# Design review: an antibody Fv against a DUF2007 domain-containing protein

The binder covers one face of a small DUF2007 domain-containing protein from Bacteroidota. This face comprises an acidic C-terminal helix, the short tail that follows it, and the N-terminal strand alongside.

Target sequence: MEKNWVKIYSTTNSYLAEILKDVLLAHGIECVLINKQDSSYLVFGEAELYTHINKAEEALQIIEEENV

Starting Fv: VH: QVQLVQSGAEVKKPGASVKVSCKASGYTFTNYNIHWVRQAPGQGLEWMGYIDAGDGDTKYAQNFQDRVTMTRDTSISTAYMELSRLRSDDTAVYYCARDYPNPALVGVLAYWGQGTTVTVSS VL: DIVMSQSPSSLSASVGDRVTITCKSSQSLLDSDDGVNLLAWYQQKPGKSPKLLIYWASILKSGVPDRFSGSGSGTDFTLTISSLQPEDFATYYCQQSYGDPTFGQGTKLEIK

Co-folded model of the target and the binder:
């Protein structure tokens, strides 16, 4: 199994991304939030959530259960 | 649980239009794309396009660009696909399908409607 | 459009057999930004809508039996069923999402 970080969620709503990060961490899924909206040269960026590829399906199921 | 429920079968004459509905439930409708895929009898799957249910933005397959219109009504969580100037080779089962709100998962069709049979005959 | 070619077009196998289906794309499906191959596999039984089995070439969708697996990278991909069951009679499609989605022509799997 490759041990790579993959993007499992992207949104313009940075508050939603922070909530989902906290939910994933509460389920024991290590994840990283990268907020590209705060760059001075990336006016239209998104907040992005990353996890290990071997946790991606579990993370996507948890996000699905949040009805988001 | 995610559900996509489509409108019933249609019989049309060549030259007519058809509008198929896809009612979504079990998730936040405006966070996802709805794709449309058709399958002619005995044939494979053909992607027609998608609509972003949130902002209404669309992308159509080149072969359908001049005949297809995809819309949605967020108040009833329903997507629509309208195909105009029908011809006999448009006879197919038309599916709606939902992907993910993530660029690397756009076009990964995790949930499908039951299909709508459209028959075009003279 | 990216052309997807499946092989074989049909095959017959017995319960318990190991089955492989191959899929080739006309260009690489590797997404350099995310490091994943934008390739999915679907199962379709007669009279039913397709069901997602695998995405990103190798990630098994939740609820799919672990006898299904996917491998490959770039342009060459394989779906494997490690021990064929009677309920696996179906047509299998590969699909790319690197560009506008396109599907392979399908592989019809018949159980002897």
């Amino acid at each position: 199994m490759e041990k790579n970080w993959v993007k499992i969620y992207s949104t313009t709503n940075s508050y939603l991304a922070e909530i989902l990060k906290d939910v994933l961490l509460a389920h024991g899924i290590e994840c990283v939030l990268i907020n590209k909206q705060d760059s001075s040269y990336l006016v239209f960026g998104e907040a992005e959530l990353y996890t290990h590829i071997n946790k991606a399906e579990e993370a996507l199921q948890i996000i699905e259960e949040e009805n988001v | 649980q995610v559900q996509l429920v489509q409108s019933g079968a249609e019989v049309k004459k060549p030259g007519a239009s058809v509008k198929v509905s896809c009612k979504a439930s079990g998730y936040t409708f405006t966070n996802y794309n709805i794709h449309w895929v058709r399958q002619a009898p005995g044939q494979g799957l053909e992607w027609m396009g998608y609509i972003d249910a949130g902002d209404g933005d669309t992308k159509y397959a080149q072969n359908f660009q001049d005949r297809v219109t995809m819309t949605r009504d967020t108040s009833i969580s329903t997507a629509y696909m309208e195909l105009s100037r029908l011809r006999s080779d448009d006879t197919a089962v038309y599916y709606c399908a939902r992907d993910y709100p993530n660029p690397a998962l756009v076009g990964v069709l995790a949930y499908w409607g039951q299909g709508t049979t459209v028959t075009v005959s003279s | 459009d990216i052309v997807m070619s499946q092989s074989p077009s049909s095959l017959s196998a017995s319960v318990g057999d190991r089955v492989t289906i191959t899929c080739k794309s006309s260009q690489s499906l590797l997404d350099s930004d995310d490091g994943v191959n934008l390739l999915a596999w679907y199962q379709q039984k007669p009279g039913k809508s397709p069901k997602l089995l695998i995405y990103w070439a190798s990630i098994l969708k939740s609820g799919v039996p672990d006898r299904f697996s996917g491998s490959g990278s770039g342009t060459d991909f394989t779906l494997t069923i490690s021990s064929l069951q009677p309920e696996d009679f179906a047509t299998y499609y590969c699909q790319q999402s690197y560009g506008d989605p396109t599907f392979g022509q399908g592989t019809k799997l018949e159980i002897k």

Residues are numbered sequentially along each chain, and binder residues are marked heavy-chain or light-chain. All structures and binding outcomes here are computed, not measured. Each candidate is made from the baseline, the best design so far, and compared with it.

## 1. Light-chain D31N

Light-chain D31, in CDR-L1, has no consistent contact with the target. The D31N variant is predicted to associate about as readily as the baseline, which stays in place. The asparagine finds no partner either, suggesting that this charge matters little. Contacts elsewhere with target V6, I8 and V68 drop out at no evident cost.

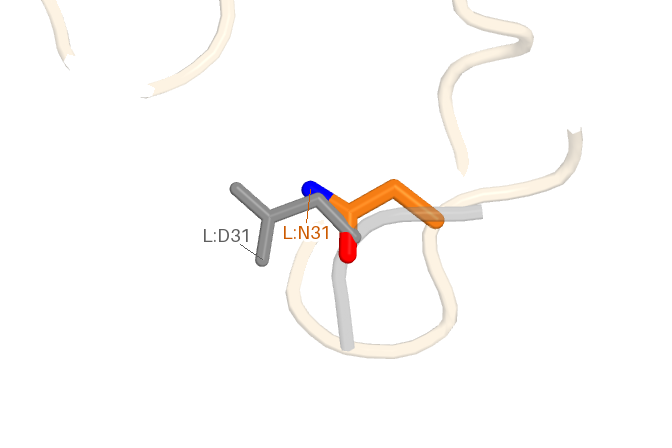
Light-chain D31N, with the old side chain gray and the new one orange; target residues, blue in these close-ups, are too distant to appear here. The close-ups each come from a single predicted structure, whose polar contacts are dashed; the discussion ignores those that don't recur across predictions.

## 2. Light-chain Y55E

Light-chain Y55, a framework residue, hydrogen-bonds to target E57 and lies against both E57 and L60. Relative to the baseline, Y55E weakens the predicted association and is dropped. The variant cannot be placed reliably, so its contacts are unknown. Losing the ring and its hydroxyl is the likely cause, perhaps compounded by a negative charge beside target E57.

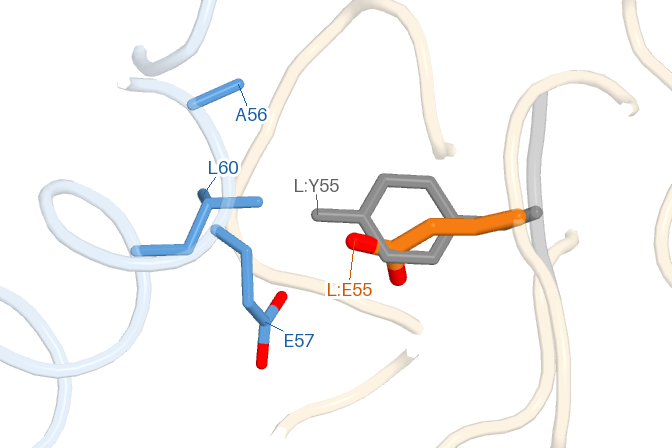
Light-chain Y55E, laid onto the earlier design's pose, with target A56, E57 and L60.

## 3. Light-chain G35R

Light-chain G35, in CDR-L1, makes no lasting contact with the target. Per the model, binding after G35R moves neither up nor down appreciably, and glycine stays. The arginine only grazes target M1, E2 and K3, probably too loosely for its charge to help.

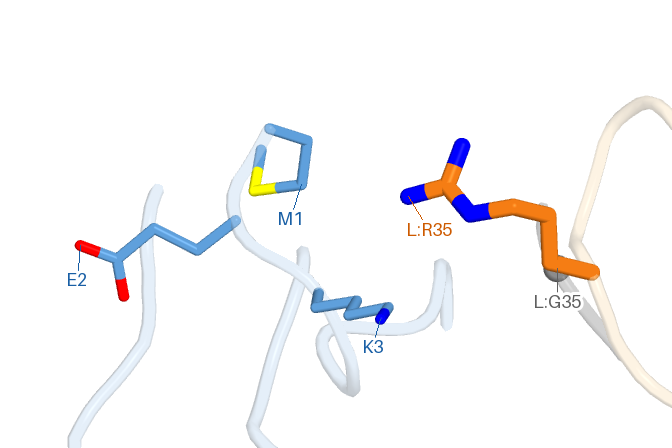
Light-chain G35R with target M1, E2 and K3.

## 4. Light-chain K61S

Light-chain K61, in CDR-L2, forms a salt bridge with target E57. Once K61S is made, the modelled interaction is undermined, so lysine is retained. No dependable structure emerges for the variant. A short, neutral serine presumably gives up both the bridge and a positive charge that complements the acidic helix.

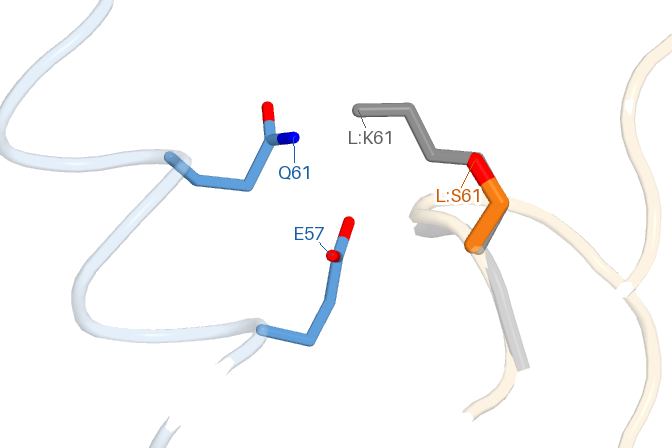
Light-chain K61S with target E57 and Q61.

## 5. Heavy-chain N102Y

Heavy-chain N102, in CDR-H3, hydrogen-bonds to the backbone of target I8 and rests against I8 and Y9. Carrying N102Y, the binder is expected to attach far less firmly, and the mutation is discarded. The variant's placement is uncertain. A compact amide suits the exposed backbone of a strand, whereas tyrosine may be too bulky to fit without displacing the binder.

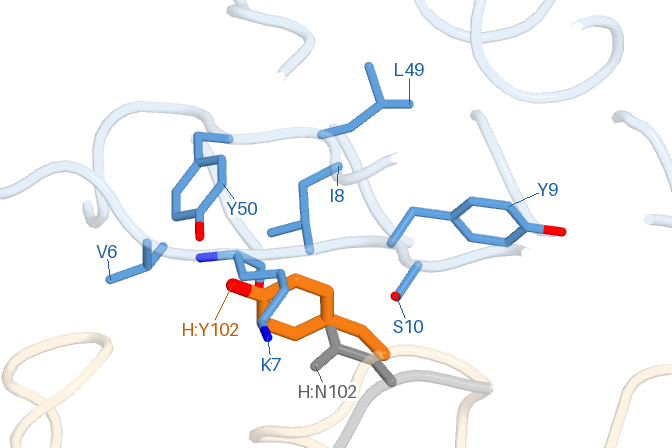
Heavy-chain N102Y, laid onto the earlier design's pose, with target V6, K7, I8, Y9, S10, L49 and Y50.

## 6. Heavy-chain N31Y

Heavy-chain N31, in CDR-H1, sits against V68, the target's last residue. Compared with the baseline, N31Y is predicted to reduce affinity and is not kept. The ring may crowd the target's tail, but the complex is too uncertain for its contacts to establish a cause.

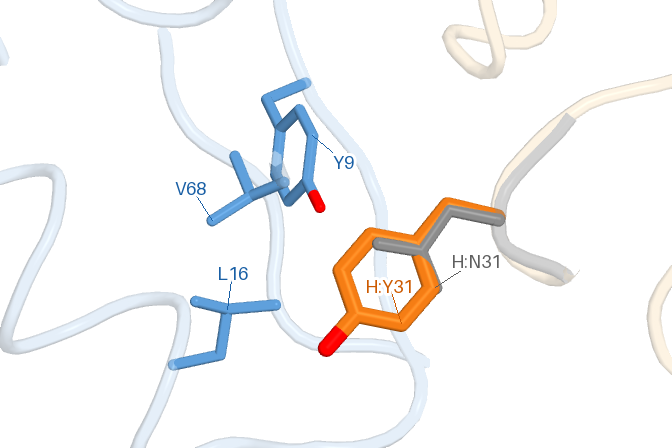
Heavy-chain N31Y, laid onto the earlier design's pose, with target Y9, L16 and V68.

## 7. Heavy-chain Y111H

Heavy-chain Y111, at the end of CDR-H3, leans on target E64. The Y111H variant is predicted to associate more readily and becomes the baseline.

Histidine keeps the contact with target E64 and adds a hydrogen bond, probably because its smaller ring puts a donor at a suitable distance from the carboxylate. Elsewhere, heavy-chain P101 gains a backbone-to-backbone hydrogen bond with target S10, and light-chain S62 gains a further hydrogen bond to target E57. Heavy-chain N31 loses contact with target V68, as does light-chain V36 with target V6, so some of the benefit may come from a wider resettling.

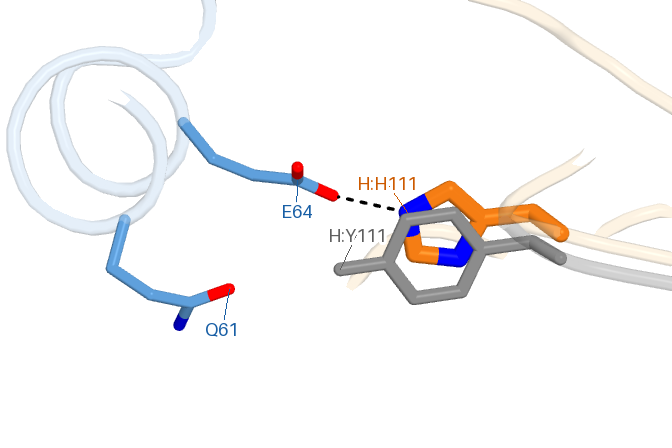
Heavy-chain Y111H with target Q61 and E64.

## 8. Heavy-chain G26Q

Heavy-chain G26, in CDR-H1, only brushes target N67. Relative to the baseline, G26Q leaves the computed association essentially unaltered and is not adopted. Glutamine makes the same glancing contact, which suggests that its amide finds nothing useful at this rim of the interface.

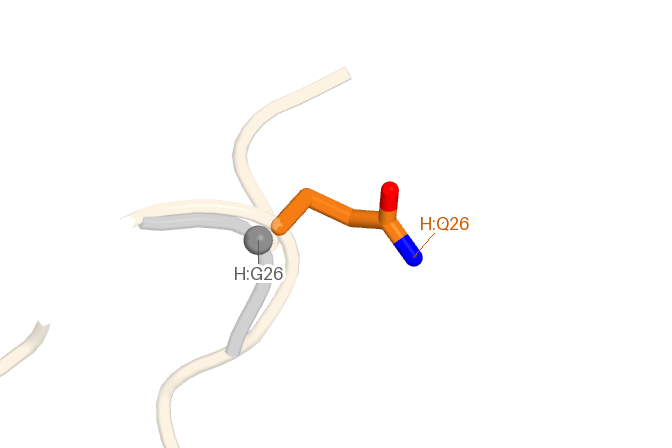
Heavy-chain G26Q, with no target residue near enough to be drawn.

## 9. Light-chain S62T

Light-chain S62, in CDR-L2, hydrogen-bonds to target E57 through both backbone and side chain, and lies against E57 and Q61. Per the model, binding after S62T stays about level, and serine remains. Threonine reproduces these interactions, as its shared hydroxyl would allow, and its extra methyl group appears to add nothing.

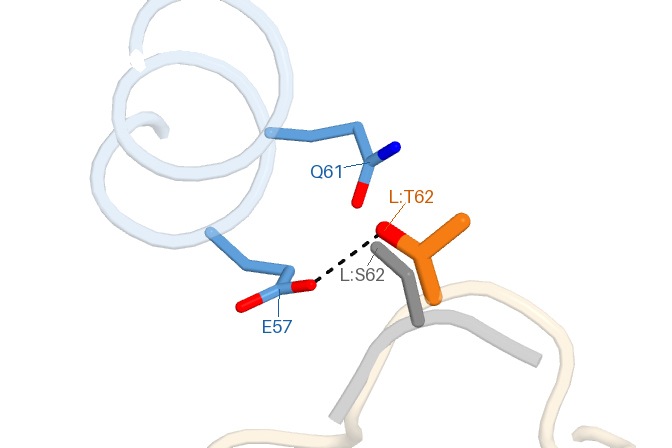
Light-chain S62T with target E57 and Q61.

## 10. Heavy-chain P103G

Heavy-chain P103, in CDR-H3, makes only faint contact with target K7 and S10. Once P103G is made, the predicted interaction is strengthened, and the baseline now carries heavy-chain Y111H+P103G.

Glycine touches the same residues just as lightly, and the differences lie elsewhere. Light-chain W56 gains contact with target A56, while heavy-chain P101 loses its backbone bond to target S10 and heavy-chain N102 comes away from target I8. These exchanges do not clearly explain the gain. Replacing a rigid proline with flexible glycine may let the loop settle with less strain.

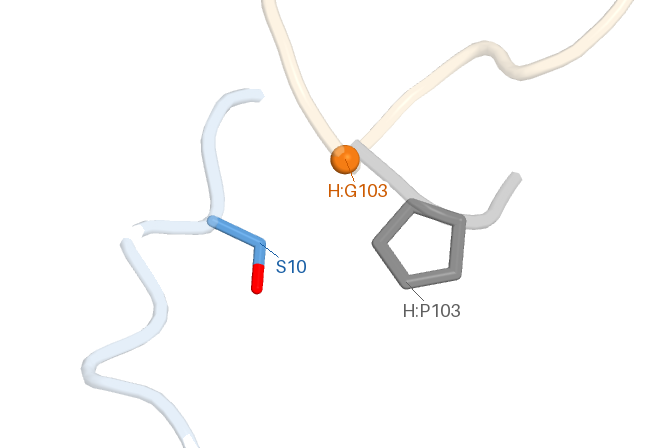
Heavy-chain P103G with target S10, the old binder laid onto the new pose.

## 11. Heavy-chain Y27L

Heavy-chain Y27, in CDR-H1, skims target N67 and V68. Carrying Y27L, the binder is expected to attach less firmly, so tyrosine stays.

Leucine has only marginal contact with target E64. Heavy-chain T28 and Y32 both lose their packing against target V68, and Y32 also loses its hydrogen bond to that residue's backbone. The aromatic ring at position 27 probably braces CDR-H1 so that its neighbours can hold the tail.

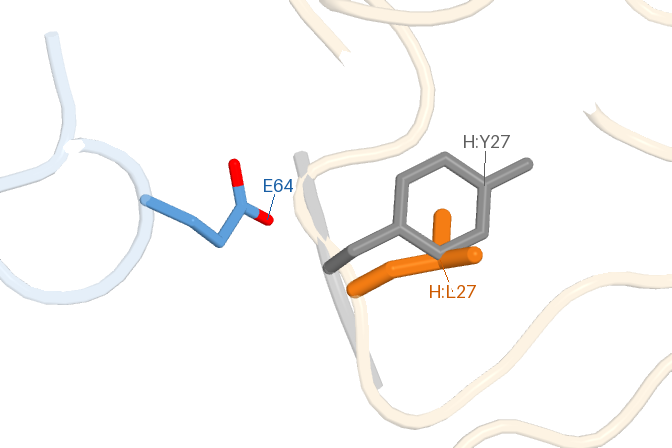
Heavy-chain Y27L with target E64, the old binder laid onto the new pose.

## 12. Heavy-chain T28S

Heavy-chain T28, in CDR-H1, hydrogen-bonds to the backbone of target N67 and rests on V68. Compared with the baseline, T28S is predicted to roughly preserve affinity and is not carried forward. Serine keeps the contact with target V68 but lacks the hydrogen bond, which therefore seems dispensable.

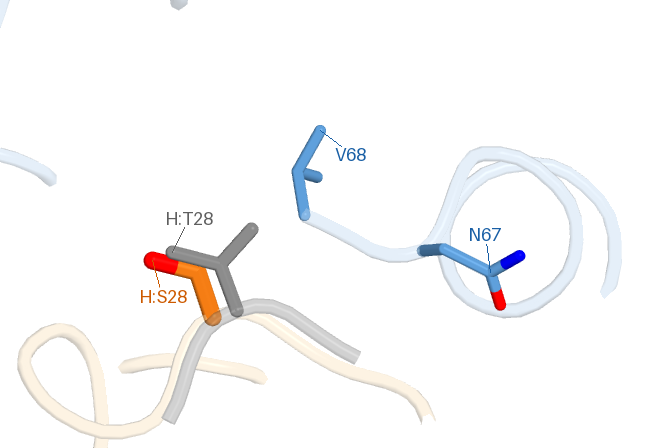
Heavy-chain T28S with target N67 and V68.

## 13. Light-chain D34L

Light-chain D34, in CDR-L1, lies at the fringe of target W5, V6, K7 and Y50. The D34L variant is predicted to associate less readily than the baseline and is set aside. Leucine retains only a slight contact with target V6. Aspartate may suit this spot through attraction to target K7, while leucine finds little hydrophobic surface to cover.

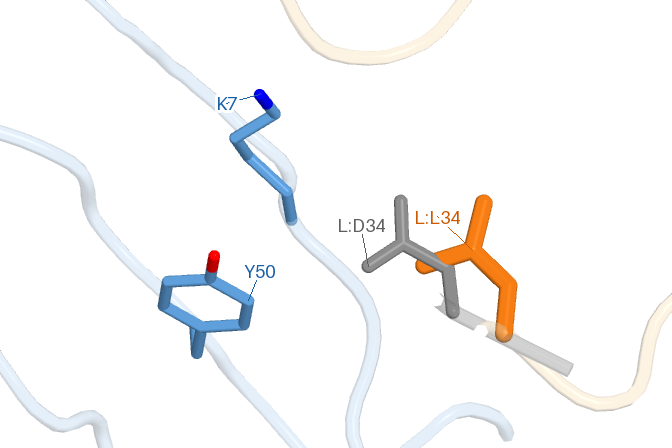
Light-chain D34L with target K7 and Y50.

## 14. Heavy-chain R98Q

Heavy-chain R98, at the base of CDR-H3, forms a salt bridge with target E64. Relative to the baseline, R98Q greatly weakens the predicted association, and arginine is kept. The model yields no trustworthy arrangement for the variant. Glutamine is shorter and uncharged, so loss of the ion pair is the likeliest explanation.

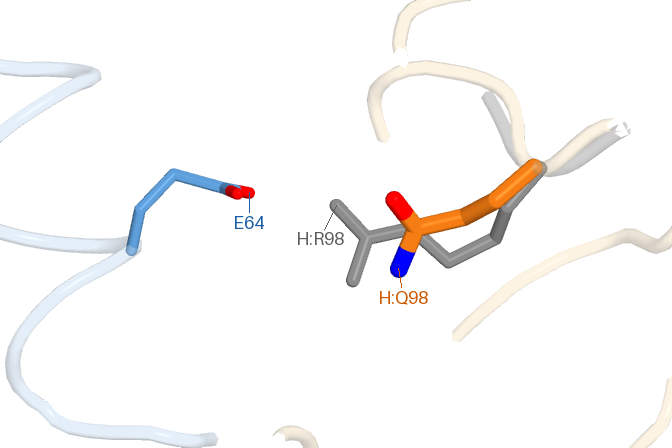
Heavy-chain R98Q, laid onto the earlier design's pose, with target E64.

## 15. Light-chain D33K

Light-chain D33, in CDR-L1, has no stable partner on the target. Per the model, binding after D33K shows no clear rise or fall, and the baseline stands. Lysine also stays unengaged, which probably explains why the charge reversal is tolerated. A new hydrogen bond from heavy-chain N31 to target Y9 brings no evident benefit.

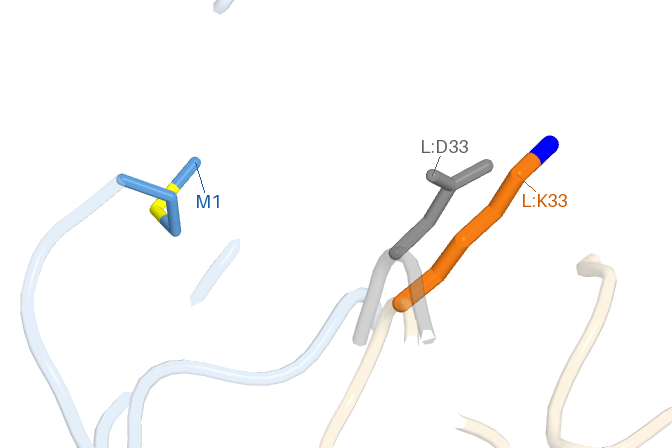
Light-chain D33K with target M1.

## 16. Light-chain Y55P

In the current baseline, light-chain Y55 still hydrogen-bonds to target E57 and covers E57 and L60. Once Y55P is made, the computed interaction is weakened, and the mutation is dropped.

Proline scarcely reaches target E57. Packing is also lost between heavy-chain L105 and target L60, light-chain W56 and target V6, and light-chain S62 and target E57. New CDR-L1 contacts with target N4, V6 and I53 do not compensate. Glutamate and proline both remove the ring and hydroxyl, which points to those features as what the position needs.

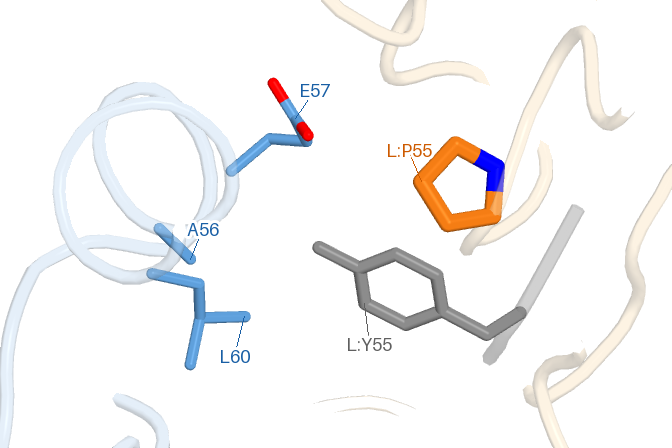
Light-chain Y55P with target A56, E57 and L60.

## 17. Heavy-chain N102Y

With heavy-chain Y111H+P103G in place, heavy-chain N102 only grazes target Y9 and S10. Carrying N102Y in this setting, the binder is expected to attach far less firmly, and asparagine stays.

Tyrosine lies against target I8, Y9, S10 and L60, and CDR-L1 gains contacts with target V6 and I53. However, heavy-chain T28 and Y32 lose their hold on target V68. The ring seems to make room for itself by shifting the binder off the tail, an effect of bulk that would also fit candidate 5.

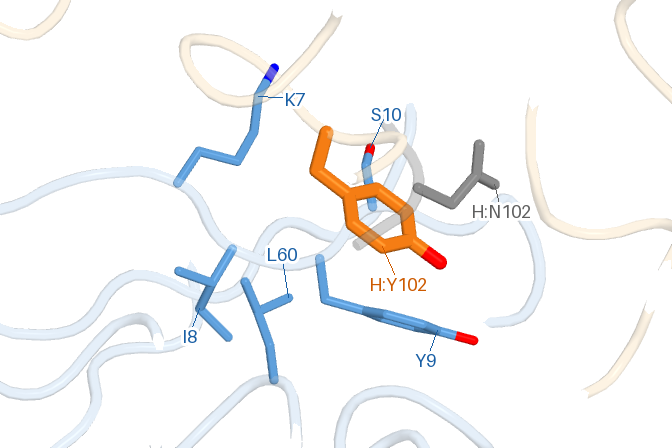
Heavy-chain N102Y with target K7, I8, Y9, S10 and L60, the old binder laid onto the new pose.

## 18. Heavy-chain P101A

Heavy-chain P101, in CDR-H3, nestles against target Y9, L60 and I63. Compared with the baseline, P101A is predicted to enhance affinity and is adopted.

Alanine keeps only the contact with target Y9, and the salt bridge from light-chain K61 to target E57 disappears, so the contacts do not account for the gain. Removing the proline ring may allow CDR-H3 a more comfortable fit between strand and helix.

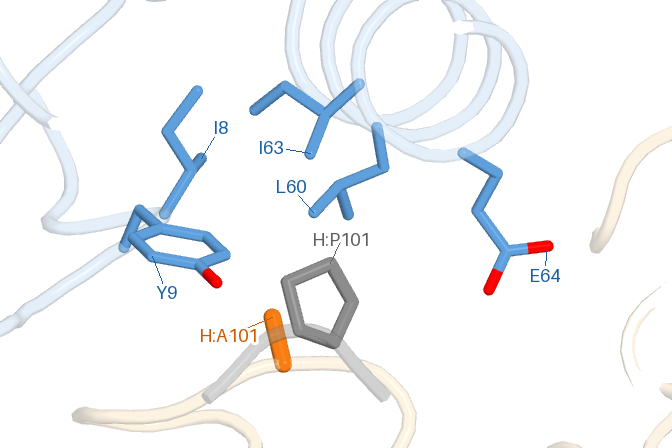
Heavy-chain P101A with target I8, Y9, L60, I63 and E64.

## The resulting design

The best design carries heavy-chain Y111H+P103G+P101A, all in CDR-H3. Its predicted binding is far better than that of the starting Fv, although the interface is modelled with only moderate confidence.

Final Fv: VH: QVQLVQSGAEVKKPGASVKVSCKASGYTFTNYNIHWVRQAPGQGLEWMGYIDAGDGDTKYAQNFQDRVTMTRDTSISTAYMELSRLRSDDTAVYYCARDYANGALVGVLAHWGQGTTVTVSS VL: DIVMSQSPSSLSASVGDRVTITCKSSQSLLDSDDGVNLLAWYQQKPGKSPKLLIYWASILKSGVPDRFSGSGSGTDFTLTISSLQPEDFATYYCQQSYGDPTFGQGTKLEIK

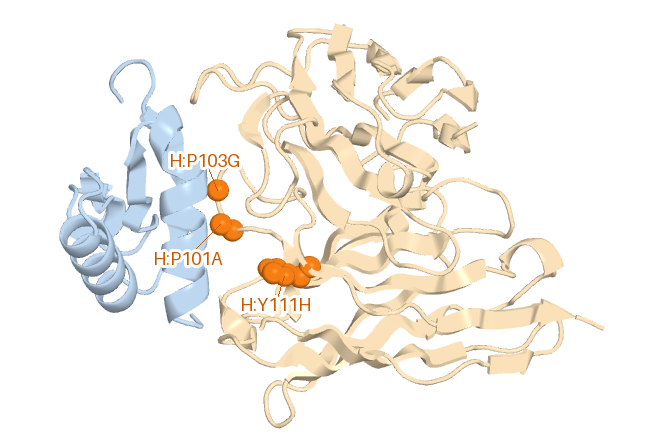
The whole final complex, with the target pale blue, the binder pale orange and the side chains that differ from the start as orange spheres.

## What this target wants from a binder

Along the helix, the predictions favor positive charge and hydrogen-bond donors. Target E64 pairs with arginine at heavy-chain 98 and histidine at heavy-chain 111. Target E57 takes tyrosine at light-chain 55 and a small hydroxyl residue, serine or threonine, at light-chain 62. Lysine is preferred to serine at light-chain 61, though its salt bridge is absent from the final model. Heavy-chain Y100 and L105 cover target L60, and light-chain W56 and I59 cover target V6, A56 and I53, but these binder positions are untested.

Along the strand, the predictions favor compact CDR-H3 residues: alanine at heavy-chain 101, asparagine at 102 and glycine at 103. That asparagine bonds to the backbone of target S10 in the final model, and aspartate at light-chain 34 bonds to the backbone of target K7. At the tail, heavy-chain Y32 and a threonine or serine at 28 hold target V68, apparently supported by heavy-chain Y27.

The predictions argue against tyrosine at heavy-chain 31 or 102, leucine at heavy-chain 27 or light-chain 34, and giving up heavy-chain R98 or light-chain Y55. The substitutions tried at the periphery, at light-chain 31, 33 and 35 and heavy-chain 26, offer no computed gain.